Editing a nanobody against an archaeal DUF5655 domain-containing protein

Target sequence: MGKFGEGVRTSPTDTYLSILKGGKKFAVVQATSNRLDIGIKLKGVPAKGRFEDSGPWKGMVTHRVRISDPKQIDAELFTWLKQAYDKA

Starting nanobody, numbered sequentially along the chain: QVQLQESGGGLVQAGGSLRLSCAASGTIDFILSMGWYRQAPGKERELVAGILFFGFPFYADSVKGRFTISRDNAKNTVYLQMNSLKPEDTAVYYCAVNVWRRGSGSHIKRYWGQGTQVTVSS

Nothing here is measured in a lab: every structure and outcome is a computed prediction.

What does F56I+F58Y do in the binder's CDR2?

Result: The calculation strongly favors it, and it becomes the running best. Binder F56 lay against target F4, G5, V8, F26 and Y85; the smaller I56 settles against F4 and F78. Binder Y58 keeps the ring's contact with target V8 and T10, and its hydroxyl adds a hydrogen bond to T10. Either change could account for the gain.

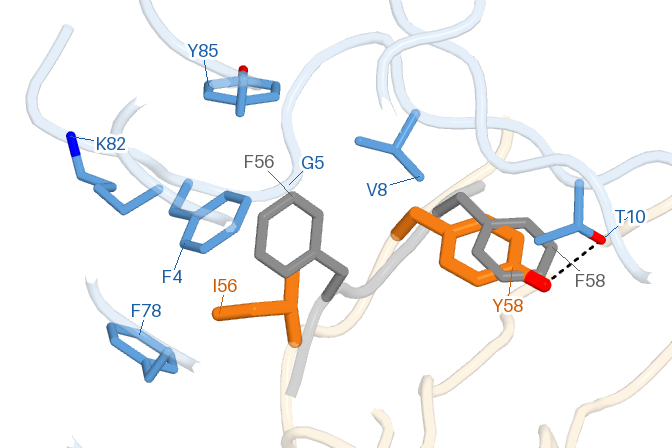
F56I+F58Y near target F4, V8, T10 and F78, with old side chains gray, new ones orange and target residues blue. In every panel, a dashed line is a polar contact in that particular model; the discussion ignores those that don't recur across predictions.

How does F30Y+H107S, in CDR1 and CDR3, compare?

Result: The calculation has no real preference, so the running best stays. Binder Y30 keeps phenylalanine's contacts with target L36, I67, P70 and I73 and hydrogen-bonds to the D69 backbone. Position 107 only grazes the target either way. Binder G103 loses its backbone bond to target S33, perhaps offsetting the new one.

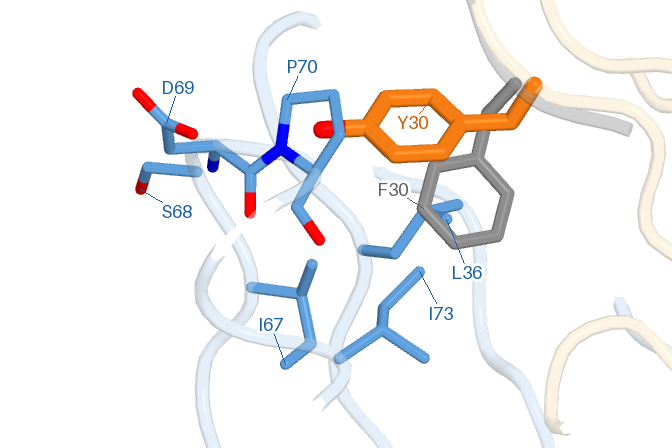
F30Y beside target L36, I67, D69, P70 and I73.

What about L32A+Y58R+G103D, one edit in each CDR?

Result: It is strongly disfavored, and the binder shifts position. Binder L32 covered target L17, V29 and L36, whereas alanine hardly reaches L17. R58 trades target V8 and T10 for F4, and D103 loses the backbone bond to target S33. Any of these losses could matter.

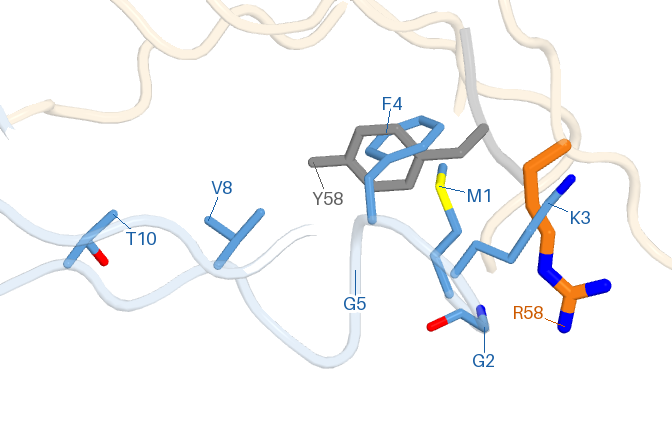
Y58R near target F4, V8 and T10.

How does CDR1 respond to F30M+L32R?

Result: The calculation disfavors the pair. Binder M30 keeps target L36, I67 and P70 but exchanges I73 for S68. R32 still reaches target L17 and V29 but leaves L36. Placing a charge on this nonpolar surface may be costly, as may removing the ring.

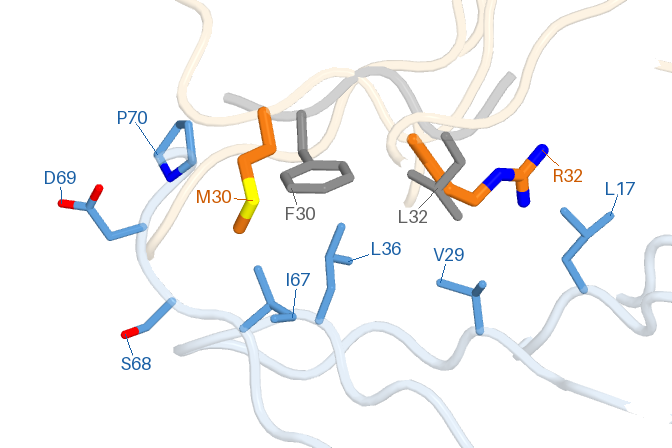
F30M+L32R with target L17, V29, L36, I67 and P70.

Where does L52A+P57F+R110N lead?

Result: To a design the calculation strongly disfavors. Binder L52 rested on target T10 and I19, and alanine holds neither. F57 finds target G2, while N110 gives up a faint touch on P12. The lost leucine packing is a plausible cause, though it is not isolated.

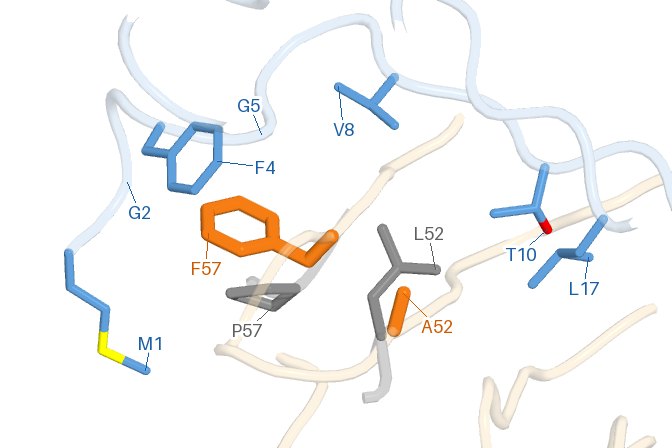
L52A+P57F near target G2, G5, T10 and L17.

What happens with F54E+I56F in CDR2?

Result: This is strongly disfavored. Binder F54 sat among target F4, F78 and L81, while glutamate only brushes F78. The restored binder F56 contacts target F4 and L81. A carboxylate probably suits this oily patch poorly, although undoing the earlier isoleucine may contribute.

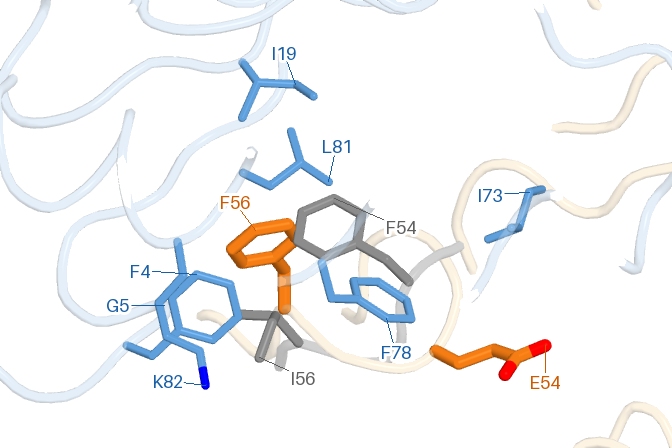
F54E+I56F among target F4, F78 and L81.

How does S106D+I108L fare in CDR3?

Result: The calculation comes down heavily against it. Binder D106 loses serine's contact with target T32. L108 keeps the backbone bond to target D14 and the packing on T15 and Y16, but swaps A31 for L17. Farther off, binder F30 leaves target L36, I67 and P70, so the disturbance spreads beyond CDR3.

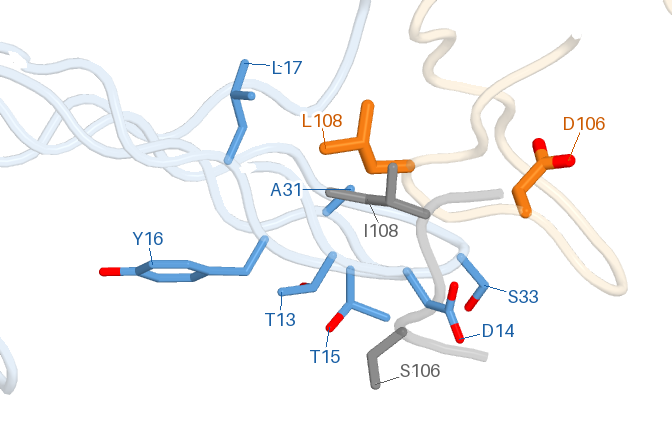
S106D+I108L near target D14, T15, Y16, L17 and A31.

What follows from L32I+P57T+S106A, spread across the CDRs?

Result: It is favored and becomes the running best, retaining I56 and Y58. Binder I32 keeps only target V29, while binder N98 picks up target L17. T57 grazes target G5 as proline did, and A106 meets target T32 as serine did, suggesting that the hydroxyl is dispensable. These contacts do not readily explain the gain.

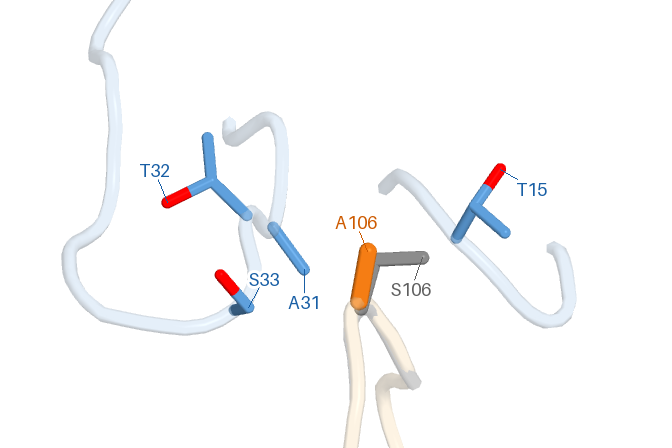
S106A beside target T15, A31, T32 and S33.

What does the calculation make of F53Y+I56F+I108T?

Result: It strongly disfavors the design and finds no reliable binding arrangement. In the running best, binder F53 lies on target V29, I38 and I73, I56 on F4 and F78, and I108 on T15, Y16 and A31. Added hydroxyls may suit these largely nonpolar sites poorly, but the new contacts cannot be read.

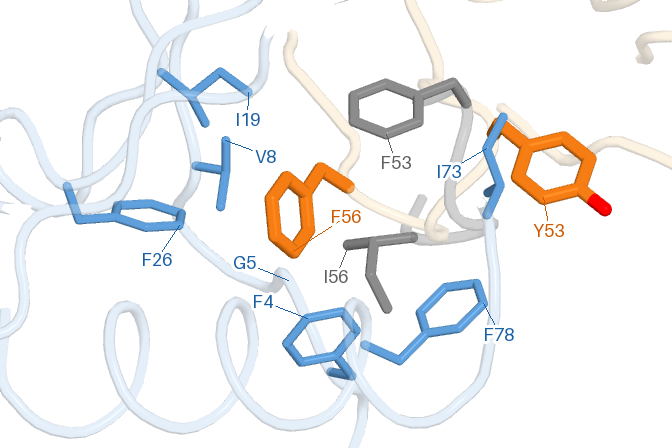
F53Y+I56F near target F4, I19, I73 and F78.

And G105S+A106E, side by side in CDR3?

Result: The pair is strongly disfavored. Binder G105 skimmed target T32 and S33, and A106 sat against T32; neither replacement holds a contact. Binder Y59 also loses its backbone bond to target R9. Both designs with an acid at 106 lose T32, hinting that a small neutral residue fits better.

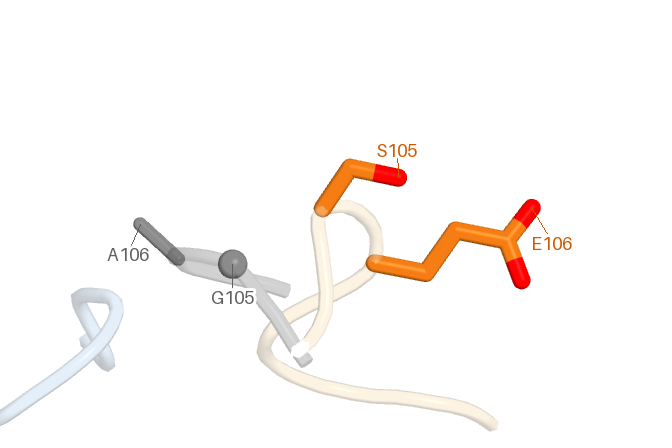
G105S+A106E with the old binder overlaid on the new pose and no target residue close enough to draw.

What is the effect of F54K+Y58F+H107G?

Result: The calculation strongly disfavors it. Binder K54 abandons target F4, F78 and L81, and F58 keeps V8 but loses T10 and its hydrogen bond. Position 107 remains peripheral. Neither charge has held the patch at 54, which suggests that it needs a hydrophobic partner.

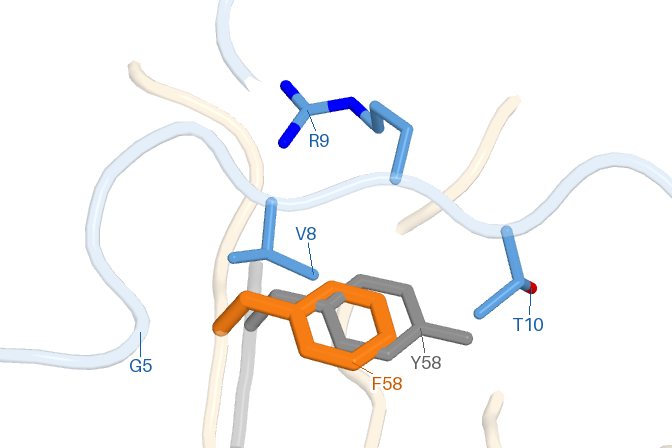
Y58F beside target V8, R9 and T10.

How does CDR2 take L52D+F54N?

Result: The design is strongly disfavored, and the binder moves. Binder D52 leaves target T10 and I19 for F4, while N54 retains only L81. Even an uncharged polar group at 54 seems a poor substitute for the ring, though the new charge at 52 may share the cost.

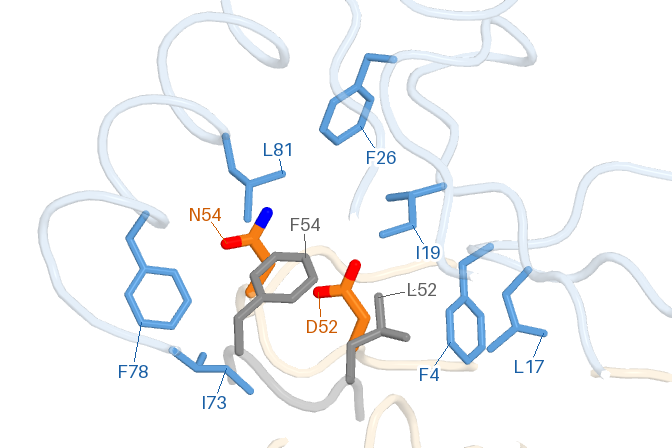
L52D+F54N near target F4, I19, F78 and L81.

What comes of F30Y+S33A+N98A, in CDR1 and CDR3?

Result: Another strongly disfavored design, again with a shifted binder. Binder Y30 keeps target I73 but loses L36 and P70. Binder N98 packed on target L17 and binder S33 grazed it; neither alanine does. Since F30Y was tolerated earlier, the alanines are suspects, although the background has changed too.

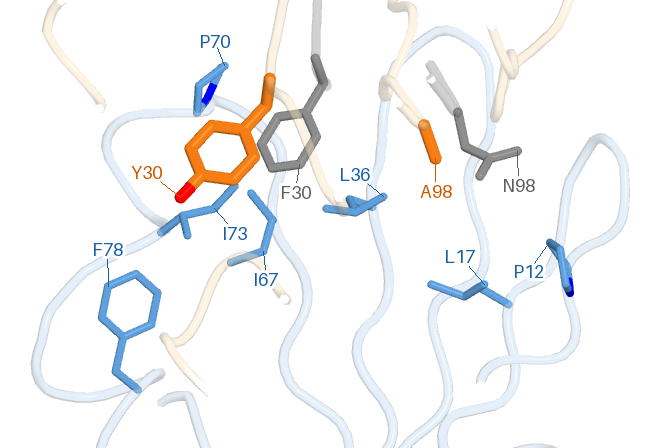
F30Y+N98A with target L17, L36, P70 and I73.

How does L52I+R110I, in CDR2 and CDR3, perform?

Result: It is strongly disfavored. Binder I52 contacts target T10 and I19 just as leucine did, and I110 loses only a glancing touch on P12. The contacts leave so large a drop unexplained. Both designs replacing R110 also change L52, so their roles cannot be separated.

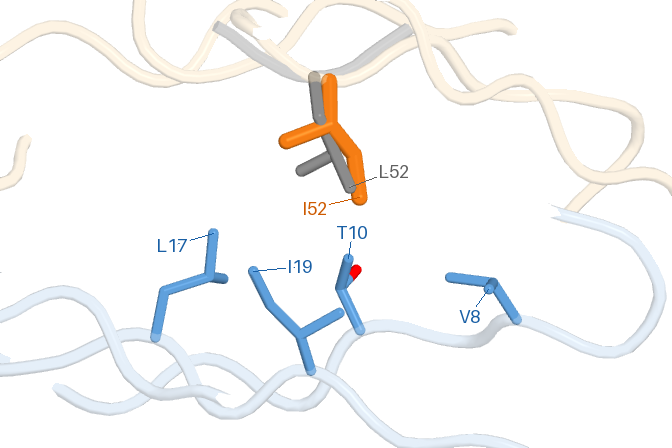
L52I beside target V8, T10, L17 and I19.

What does D29N+F53Y do in CDR1 and CDR2?

Result: The calculation strongly disfavors it. Binder N29 loses a marginal contact with target P70. Y53 keeps target I73 but leaves V29 and I38, and binder F54 moves onto those residues, deserting target F4 and F78. The hydroxyl may be unwelcome on this hydrophobic surface, forcing the rings to rearrange.

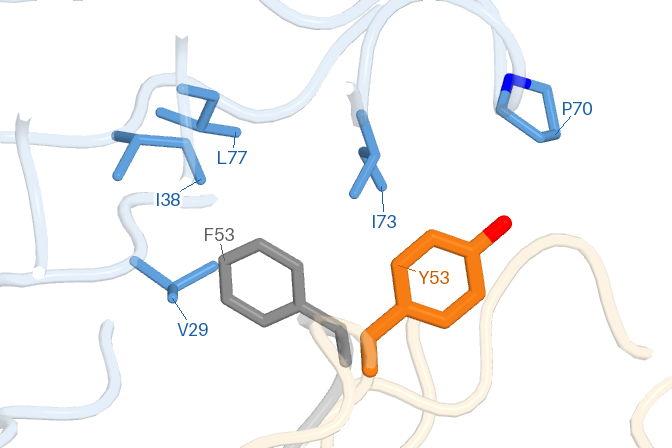
F53Y near target V29, I38 and I73.

What about T57I+R102N+G103P, in CDR2 and CDR3?

Result: It is strongly disfavored, with no dependable placement on the target. In the running best, binder T57 is peripheral, R102 lies against target N34 and hydrogen-bonds to the S68 backbone, and G103 pairs backbone to backbone with target S33. Asparagine has less reach, and proline restricts the backbone and lacks an amide hydrogen, so either could disrupt this loop.

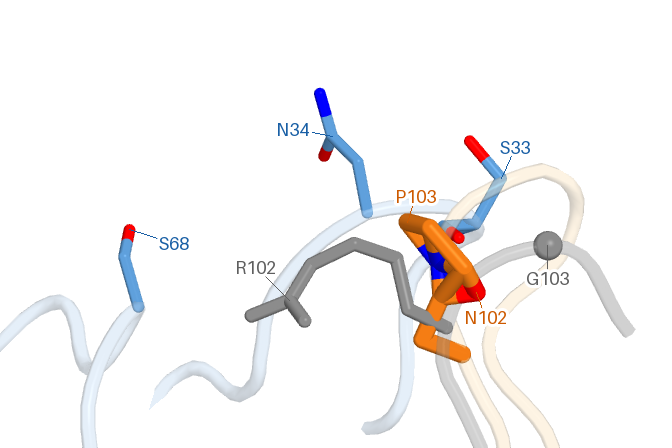
R102N+G103P overlaid on the earlier design's pose, beside target S33, N34 and S68.

The overall best carries L32I+F56I+P57T+F58Y+S106A. The calculation strongly favors it over the start and predicts its interface with confidence.

Final sequence: QVQLQESGGGLVQAGGSLRLSCAASGTIDFIISMGWYRQAPGKERELVAGILFFGITYYADSVKGRFTISRDNAKNTVYLQMNSLKPEDTAVYYCAVNVWRRGSGAHIKRYWGQGTQVTVSS

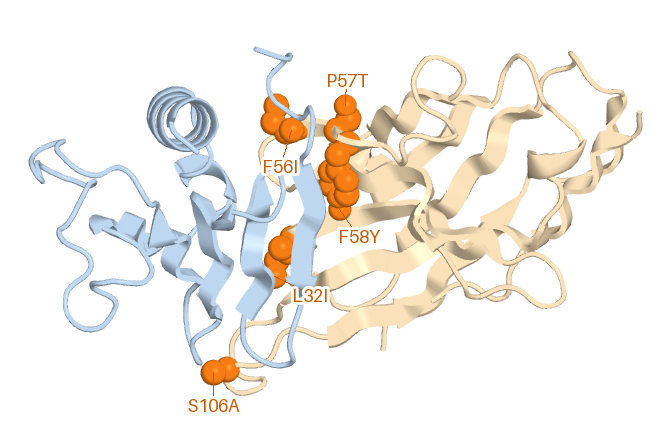
The final complex, with the target pale blue, the binder pale orange and side chains that differ from the start as orange spheres.

So what does this target want? Since every design combines edits, the lessons for single positions are inferences. The predictions favor a hydrophobic CDR2: binder L52 on target T10 and I19, F53 on V29, I38 and I73, F54 on F4, F78 and L81, and I56 on F4 and F78. Beside these, they favor tyrosine at binder 58, which packs on target V8 and hydrogen-bonds to T10. In CDR1, they favor an aromatic ring at 30 against target L36, P70 and I73, and a branched nonpolar residue at 32 against V29.

In CDR3, the favored design keeps binder N98 on target L17, the unedited W100 on N34, R35 and L36, a small neutral residue at 106 on T32, and I108 on T15, Y16 and A31. Binder Y59, W100, R102, G103 and I108 hydrogen-bond to target R9, T32, S68, S33 and D14, respectively, each through at least one backbone group.

The predictions argue against charged or polar residues at binder 52 and 54, tyrosine at 53, acids at 106, and replacing G103. Even conservative swaps at 52 and 108 appear only in disfavored designs, so shape may matter as much as hydrophobicity.